A binder for this site on the DUF2007 domain-containing protein from a candidate division KSB1 bacterium has to cover a largely helical surface where exposed hydrophobic side chains lie among acidic and basic ones. Burying the former is favorable, but stripping water from the latter is costly unless they find new polar partners. All structures and binding effects described here come from computation, and none has been measured.

The target sequence is: MRQKQVVVGKFDNAFEAEIAKGHLAAAGIDASILKDDGGGMFPSLQQTAGVQLVVAETQEKEARAILQEKSILT

The starting antibody Fv is: VH: EVQLVESGGGLVQPGGSLRLSCAASGFTLSSYFMHWVRQAPGQGLEWVAYIFPLLGTTSYADSVKGRFTISADTSKNTAYLQMNSLRAEDTAVYYCARMPYDLGRIRAPIGFDYWGQGTLVTVSS VL: DIQMTQSPSSLSASVGDRVTITCRASQSISNLLAWYQQKPGKAPKLLIYSVSSLQSGVPSRFSGSRSGTDFTLTISSLQPEDFATYYCQQLDDDTERATFGQGTKVEIK

Here is the predicted structure of the unmutated complex.
């Protein structure tokens, strides 16, 4: 059964997304970076500006808390 | 004081191998992107590769992909460039450089703010 | 891959001149563009990052701007220490590779 993915961050470029992903990985959270490639694995979000960082829905709260604590999200 | 010191350059025959080192001091390697950039005699700058030690992610220029491997040993605060199957066109001064990022709202400098002095690699028979 | 084409390849100028160097990207890129100065026998020095942000310790006569795929470095009043070669460099957001322009040599007239 495939876990639902949710967006936890949007970034202006892939390098900023890598930074965020690195801090999540250090905390044991697996995240994926989604770039503007059209109807990929996350079609419900439609291609908007920026680079997106997604996690499993079950890890959304912890991921957002870490990114806020590190001042990666506003 | 931030410093980057490259070493391991020298004369090598075509088809040979060499390992370059980039010893960092004054900052923690795992908190930066680390790059290799080369410059052939009398020529411009050519980007070679990067590593982001926090994730272990890497990227390579097409001209070196499959022959060069970038790595980092965070316990030694040192980045490496393993160069295999060397060719005459790999002759260059090799620089390591760091690329900072800032935590928080990202306006981090996305440029190579500190460079080493360079190490010369000459590939010649 | 994205190519960065610098123009001119070289120029001659006098102290006090306004100098403009342009890099054109082969396709649309992000604002991850930097400018470097290099003097013979030395490592490059970062001048400008993120198109227009001035690196610490760099004189305010240096500035950067963008119009579409054209990126410009301007030296408002050339000084004797500014005779050097200048490079633009972009970070490709898709491939996560970097590309330098071929360089612009600024020489004394």
């Amino acid at each position: 059964m495939r876990q639902k993915q949710v967006v936890v961050g949007k970034f202006d470029n892939a390098f900023e997304a890598e930074i965020a992903k690195g801090h999540l990985a250090a905390a044991g959270i697996d995240a994926s970076i989604l770039k503007d490639d059209g109807g990929g694995m996350f079609p419900s979000l439609q291609q908007t500006a920026g680079v997106q960082l997604v996690v499993a829905e079950t890890q959304e709260k912890e991921a957002r808390a870490i990114l806020q604590e590190k001042s990666i999200l506003t | 004081e931030v410093q980057l010191v490259e070493s391991g350059g020298g004369l090598v025959q075509p088809g040979g191998s060499l390992r370059l080192s980039c010893a960092a001091s004054g900052f923690t390697l795992s908190s930066y992107f680390m790059h290799w950039v080369r410059q052939a005699p009398g020529q411009g700058l050519e980007w070679v590769a990067y590593i982001f030690p926090l994730l272990g992610t890497t990227s390579y220029a097409d001209s070196v992909k499959g022959r060069f491997t970038i790595s980092a040993d965070t316990s030694k605060n040192t980045a490496y460039l393993q160069m295999n199957s060397l060719r005459a066109e790999d002759t260059a001064v090799y620089y390591c450089a760091r690329m900072p990022y800032d935590l928080g709202r990202i306006r981090a400098p996305i440029g190579f703010d500190y460079w080493g002095q360079g190490t010369l690699v000459t590939v010649s028979s | 891959d994205i190519q960065m084409t610098q123009s001119p390849s070289s120029l001659s100028a006098s102290v006090g001149d306004r100098v403009t160097i342009t890099c054109r990207a082969s396709q649309s890129i992000s604002n991850l563009l930097a400018w470097y100065q290099q003097k013979p026998g030395k490592a490059p020095k970062l001048l400008i990052y993120s198109v227009s942000s001035l690196q610490s310790g760099v004189p305010s006569r240096f500035s950067g701007s963008r119009s579409g795929t054209d990126f410009t470095l301007t030296i408002s009043s050339l000084q004797p220490e500014d005779f050097a070669t200048y490079y633009c460099q972009q970070l490709d957001d898709d491939t996560e590779r970097a590309t330098f322009g071929q360089g612009t040599k600024v020489e004394i007239k």

Residues are numbered sequentially along each chain, not by an antibody convention. At the outset, heavy-chain Phe33, Tyr50, Phe52 and Met99 gather around target Phe15, Glu18 and Ile19, while light-chain Leu32 and Leu91 also meet Phe15. Each step is compared with the baseline, the best design up to that point.

## Step 1: heavy-chain position 31

Ser31Leu, in CDR-H1, makes predicted binding stronger. The serine has no steady contact with the target, whereas the longer leucine just reaches target Ile19 and His23. Nearby, heavy-chain Tyr101 gains contacts with target Phe15 and Glu16, including a hydrogen bond to the glutamate, although light-chain Leu32 loses target Asn13. The benefit may come from extending the nonpolar surface, from the adjustment of Tyr101, or from both. Leu31 joins the baseline.

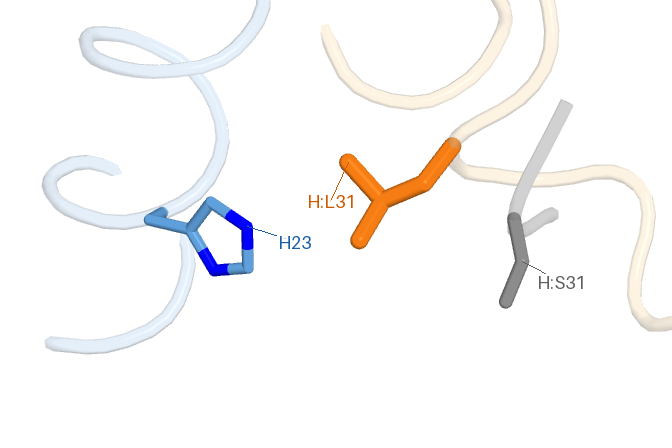
Heavy-chain Ser31Leu beside target His23, with the old side chain in gray, the new one in orange and the target in blue. The close-ups each come from a single predicted structure, whose polar contacts are dashed; the text follows the consensus of the predictions, so the two can differ.

## Step 2: heavy-chain position 54

With Leu54Val in CDR-H2, predicted binding is stronger. Leucine rests against target Gly22, and valine touches both Gly22 and Ala26. These small residues leave a low patch on the helix, which a compact side chain may approach more closely. Heavy-chain Phe52 now reaches Gly22 too, and heavy-chain Thr57 hydrogen-bonds to target Glu18. Heavy-chain Tyr101 trades its contacts with target Phe15 and Glu16 for a hydrogen bond to target His23. Val54 is carried forward.

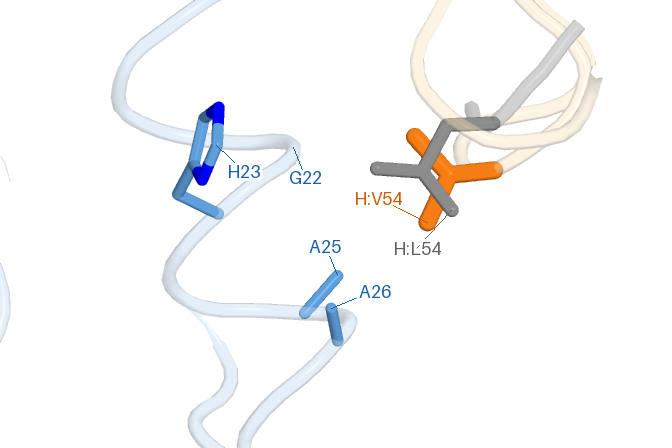
Heavy-chain Leu54Val with target Gly22, His23, Ala25 and Ala26.

## Step 3: heavy-chain position 104

Gly104Phe, in CDR-H3, leaves predicted binding much weaker. Glycine grazes target Ser71, and the phenyl ring makes only glancing contact with Lys70 and Ser71. Heavy-chain Arg107 gains a salt bridge to target Asp12 and light-chain Leu32 gains contacts, but heavy-chain Leu31, Phe52 and Val54 lose their respective hold on target His23, Gly22 and Ala26. The loop may need glycine's small size or backbone freedom, without which the antibody seems to sit differently on the helix. Gly104 stays.

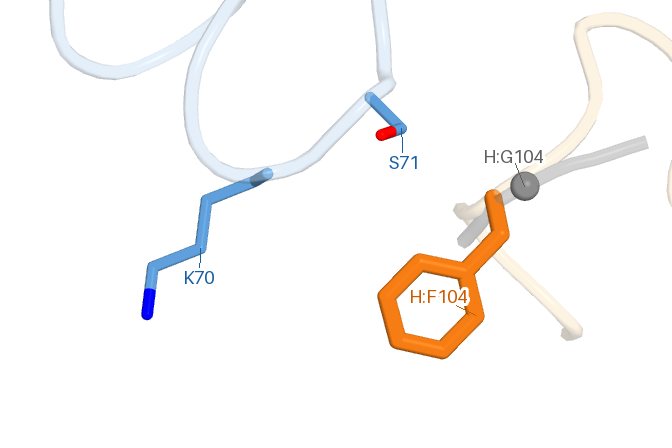
Heavy-chain Gly104Phe near target Lys70 and Ser71.

## Step 4: heavy-chain position 107

Predicted binding is about the same after Arg107Gly in CDR-H3. Arginine lies against target Glu16 and Ile72, while glycine only brushes Glu16. Removing so large a side chain without penalty suggests that these contacts repay little more than the cost of immobilizing a flexible, charged group. The baseline keeps Arg107.

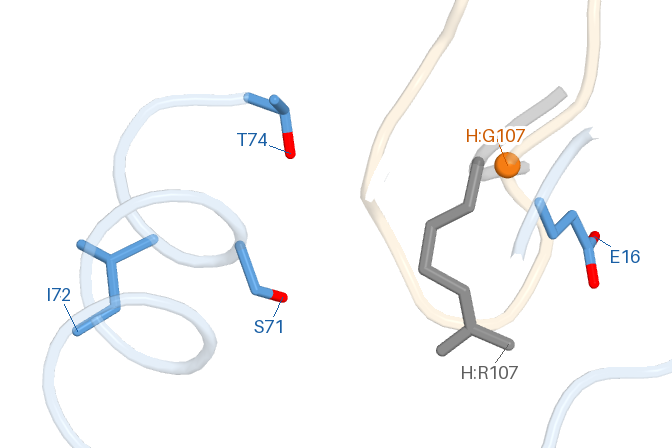
Heavy-chain Arg107Gly with target Glu16, Ser71, Ile72 and Thr74.

## Step 5: heavy-chain positions 100 and 110

The CDR-H3 pair Pro100Gly/Ile110Leu gives stronger predicted binding. Neither original residue contacts the target steadily, nor does Gly100, but Leu110 settles against target Phe15. Heavy-chain Arg107 forms a salt bridge with target Asp12, and the backbone of heavy-chain Ala108 hydrogen-bonds to target Glu16. In exchange, heavy-chain Tyr50 loses target Phe15, and both Tyr50 and Thr57 give up hydrogen bonds to target Glu18.

Replacing proline may let the loop rearrange, and leucine's branching may suit the aromatic ring better than isoleucine's. Because the mutations arrive together, neither can be credited alone. Both enter the baseline.

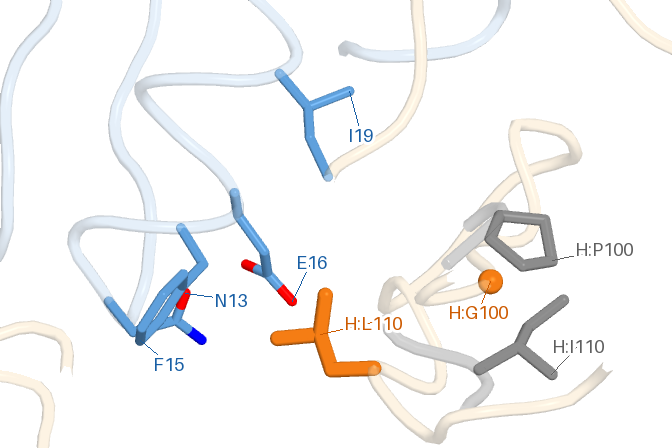
Heavy-chain Pro100Gly/Ile110Leu with target Asn13, Phe15, Glu16 and Ile19.

## Step 6: heavy-chain position 105

Arg105Gly, also in CDR-H3, leaves predicted binding essentially unchanged. Either residue merely skims target Ser71, so the arginine side chain appears to contribute little at this edge of the site. The mutation is not adopted.

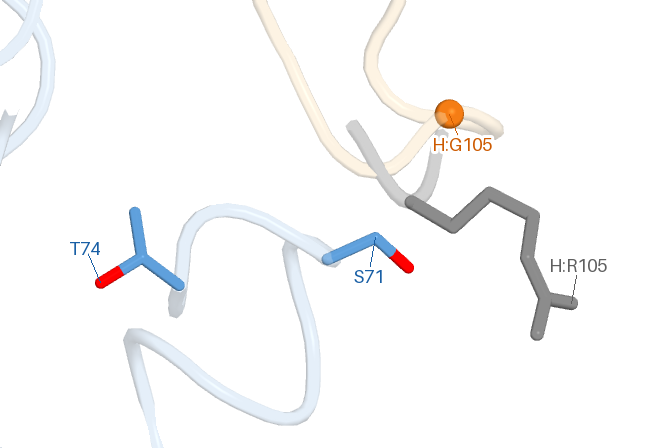
Heavy-chain Arg105Gly near target Ser71 and Thr74.

## Step 7: heavy-chain positions 55 and 103

Combining Leu55Ile in CDR-H2 with Leu103Phe in CDR-H3 makes predicted binding weaker. Leu55 spans target Glu18, Lys21 and Gly22, but isoleucine no longer reaches the glycine. Phe103 keeps leucine's contact with target Ile72 and adds Ile19 and Lys70. Branching close to the backbone may fit poorly at 55, or the ring may crowd its surroundings at 103; this step cannot separate the two. Both leucines remain.

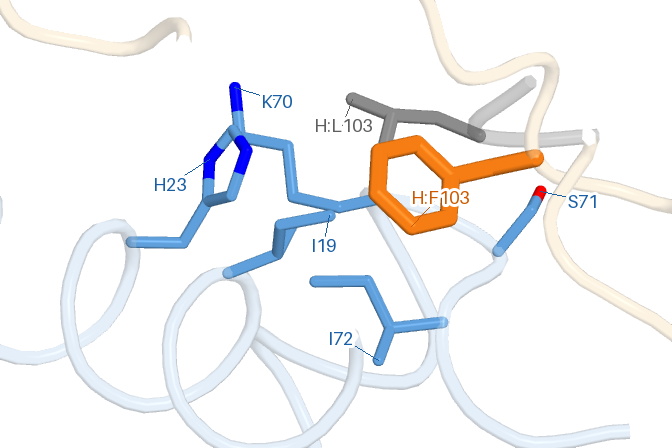
Heavy-chain Leu103Phe with target Ile19, His23, Lys70, Ser71 and Ile72.

## Step 8: heavy-chain position 103

Leu103Gln has little effect on predicted binding. Glutamine gives up the hydrophobic contact with target Ile72 and lightly touches Lys70 and Ser71, while heavy-chain Gly104 gains a backbone-to-backbone hydrogen bond with Ser71. Either the exchange is even or neither interaction is worth much. Leu103 is retained.

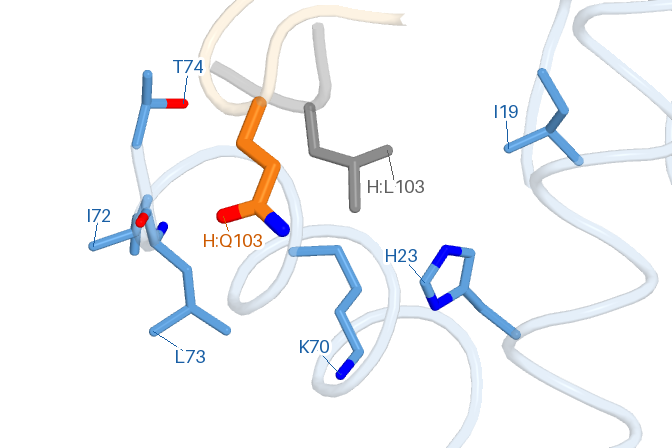
Heavy-chain Leu103Gln with target Ile19, His23, Lys70 and Ile72.

## Step 9: heavy-chain positions 55 and 101

Predicted binding is weaker with Leu55Asn in CDR-H2 and Tyr101Pro in CDR-H3. Asparagine still lies against target Lys21, but replaces leucine's other packing with hydrogen bonds to Glu18 and to the backbone of Glu18 and Gly22. Proline keeps the contact with target Ile19 and loses tyrosine's hydrogen bond to His23. Heavy-chain Tyr50 and Thr57 regain contacts, while Phe52, Val54 and Arg107 each lose some.

New hydrogen bonds must first displace water, so they may not repay lost nonpolar packing. Proline could also distort its loop, and the blame cannot be divided. The baseline is unchanged.

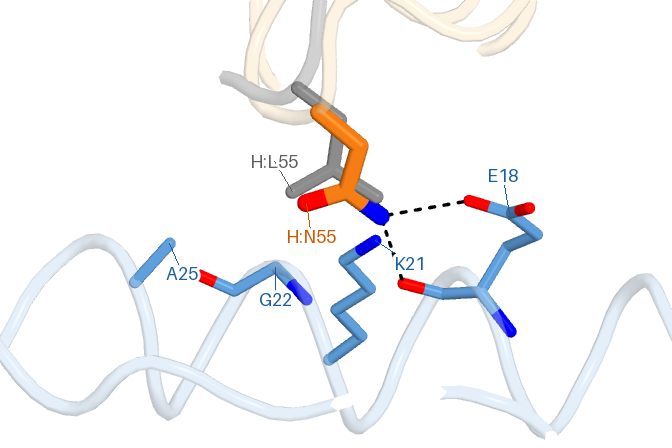
Heavy-chain Leu55Asn with target Glu18, Lys21, Gly22 and Ala25.

## Step 10: light-chain position 93

After Asp93Thr in CDR-L3, predicted binding is about level. Aspartate touches target Asn13 and Ala14, hydrogen-bonds to the Ala14 backbone, and bonds through its own backbone to target Lys35. Threonine makes neither hydrogen bond and lies against Asn13 and Phe15. Heavy-chain Tyr50 regains target Phe15, while heavy-chain Val54 and Arg107 and light-chain Leu32 lose contacts. The aspartate's polar interactions thus appear replaceable, but Asp93 stays.

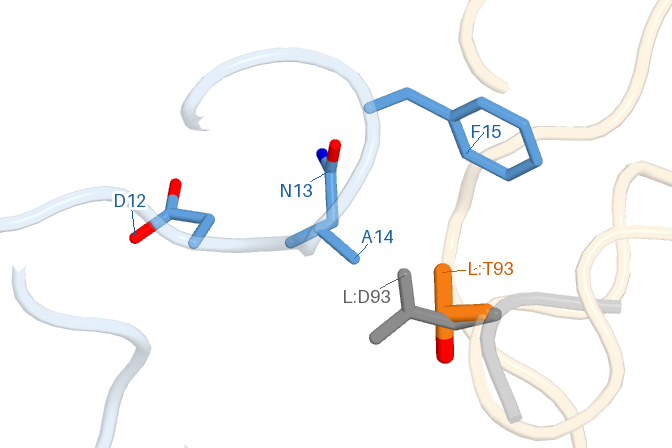
Light-chain Asp93Thr with target Asp12, Asn13, Ala14 and Phe15.

## Step 11: light-chain position 93

Asp93Gln produces no clear change in predicted binding. Glutamine preserves the hydrogen bond to the target Ala14 backbone, drops the one to Lys35, and contacts Asn13 and Phe15. Heavy-chain Tyr50 again picks up target Phe15. With threonine and glutamine both matching aspartate, this position seems to need neither a negative charge nor an exact length. The baseline keeps the aspartate.

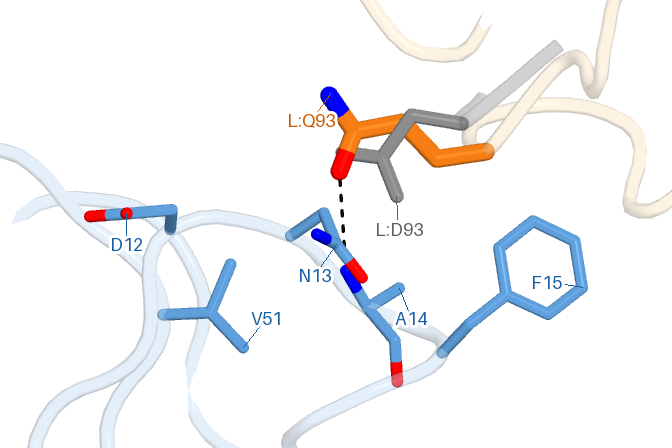
Light-chain Asp93Gln with target Asp12, Asn13, Ala14 and Phe15.

## Step 12: heavy-chain positions 99 and 108

Met99Leu/Ala108Ser, in CDR-H3, leaves predicted binding much as it was. Leucine takes over methionine's hydrophobic contact with target Phe15. Serine remains against target Glu16 but lacks alanine's backbone hydrogen bond, and heavy-chain Arg107 loses its salt bridge to target Asp12. These polar links may be worth little, although opposing effects of the two mutations could also cancel. Neither is kept.

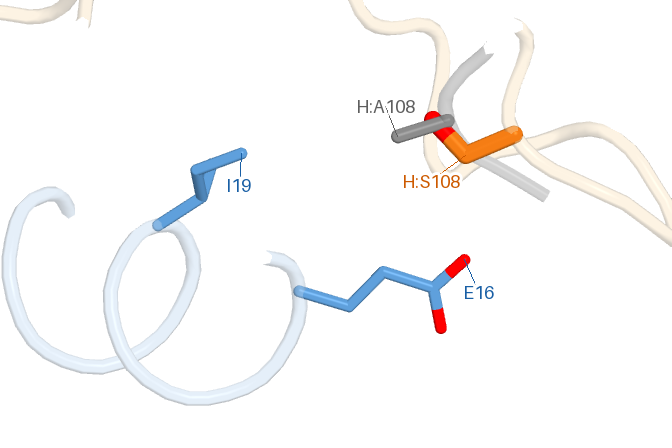
Heavy-chain Ala108Ser with target Glu16 and Ile19.

## Step 13: heavy-chain position 55

Leu55Trp on its own makes predicted binding much weaker. Tryptophan contacts target Lys21 and Gly22 but loses Glu18. Heavy-chain Val54 also parts from target Ala26, and heavy-chain Arg107 no longer lies against target Asp12. The rigid indole is probably too bulky to follow the helix surface. The earlier isoleucine and asparagine variants are consistent with a preference for leucine's shape, though only this step isolates the position. Leu55 stays.

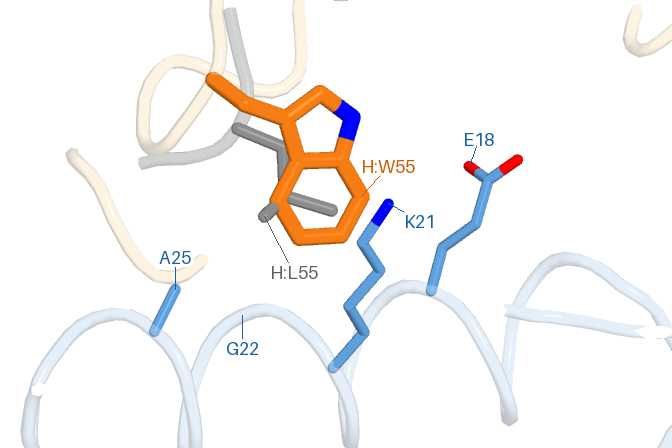
Heavy-chain Leu55Trp with target Glu18, Lys21, Gly22 and Ala25.

## Step 14: heavy-chain position 101

With Tyr101Ile, predicted binding holds roughly steady. Isoleucine keeps the contact with target Ile19 and exchanges the hydrogen bond to His23 for contact with Ile72. Heavy-chain Tyr50 regains target Phe15, while heavy-chain Arg107 loses its packing against target Asp12 and heavy-chain Ala108 its hydrogen bond to target Glu16. Nonpolar contact appears able to stand in for the hydroxyl's interaction. Tyr101 remains in the baseline.

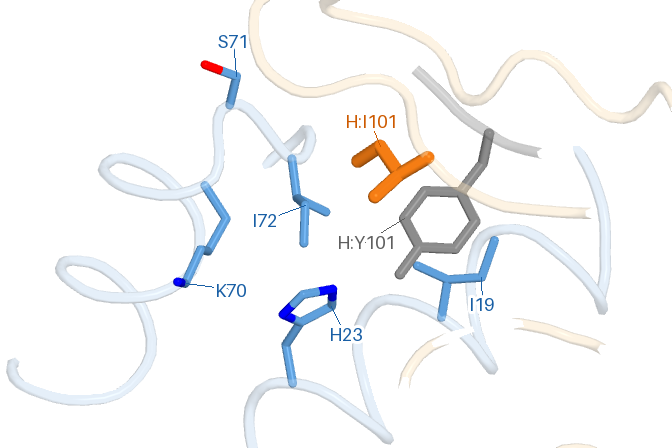
Heavy-chain Tyr101Ile with target Ile19, His23, Lys70, Ser71 and Ile72.

## Step 15: heavy-chain positions 57 and 108

Pairing Thr57Asp in CDR-H2 with Ala108Ser in CDR-H3 makes little difference to predicted binding. Threonine only grazes target Glu18, whereas aspartate places a like charge near it, and heavy-chain Leu55 loses its contact with that glutamate. Ser108 again touches target Glu16 without the backbone hydrogen bond, and heavy-chain Gly104 bonds to the backbone of target Ser71. The contacts do not clearly explain why the repulsion carries no net cost. The pair is not carried forward.

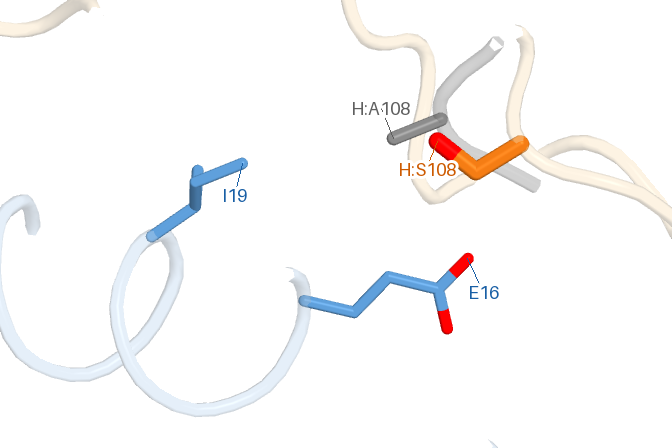
Heavy-chain Ala108Ser beside target Glu16 and Ile19.

## Step 16: heavy-chain position 31

Leu31Phe yields about the same predicted binding. Leucine rests against target His23, and phenylalanine extends to Ala26 as well, but heavy-chain Val54 loses that same alanine. The contact seems simply to pass from one residue to another. Leu31 is retained.

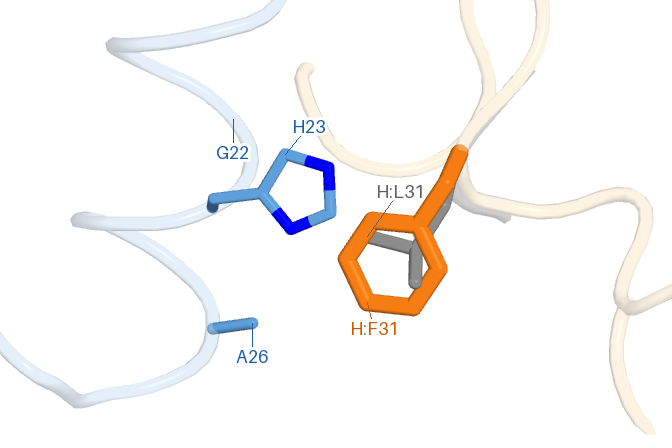
Heavy-chain Leu31Phe with target Gly22, His23 and Ala26.

The best design overall is therefore the baseline set in step 5, carrying heavy-chain Ser31Leu/Leu54Val/Pro100Gly/Ile110Leu and the original light chain. Its interface is modelled with confidence, and its predicted binding is much stronger than that of the starting antibody.

The final sequence is: VH: EVQLVESGGGLVQPGGSLRLSCAASGFTLSLYFMHWVRQAPGQGLEWVAYIFPVLGTTSYADSVKGRFTISADTSKNTAYLQMNSLRAEDTAVYYCARMGYDLGRIRAPLGFDYWGQGTLVTVSS VL: DIQMTQSPSSLSASVGDRVTITCRASQSISNLLAWYQQKPGKAPKLLIYSVSSLQSGVPSRFSGSRSGTDFTLTISSLQPEDFATYYCQQLDDDTERATFGQGTKVEIK

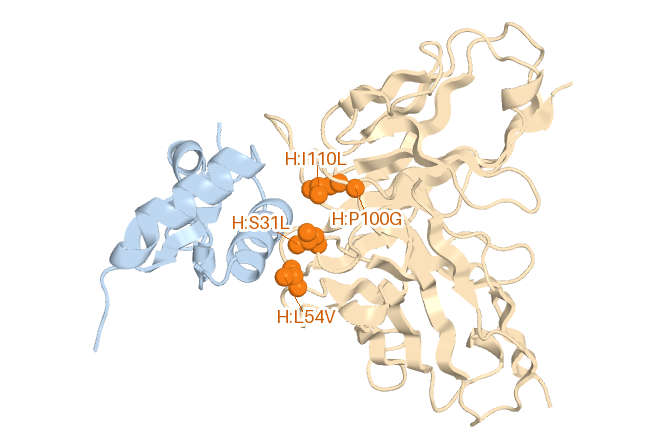
The whole final complex, with the target in pale blue, the antibody in pale orange and the side chains that differ from the start as orange spheres.

The predictions favor close-fitting nonpolar coverage of the target helix. Target Phe15 is surrounded by heavy-chain Phe33, Met99 and Leu110 and light-chain Leu32 and Leu91, while heavy-chain Phe33, Phe52 and Tyr101 cover target Ile19. Farther along, the preferred heavy-chain residues are leucine or phenylalanine at 31 against target His23, compact valine at 54 over target Gly22 and Ala26, and leucine at 55 across target Glu18, Lys21 and Gly22. In CDR-H3, Gly100 and Leu110 are favored as a pair.

The surrounding contacts look more forgiving: heavy-chain positions 101, 103, 105 and 107 and light-chain position 93 each accept a substitution with little predicted change, and added hydrogen bonds or salt bridges are no guarantee of improvement. The clearest things to avoid are bulky aromatic side chains in place of heavy-chain Leu55 and Gly104, both of which coincide with lost contact around target Gly22 to Ala26.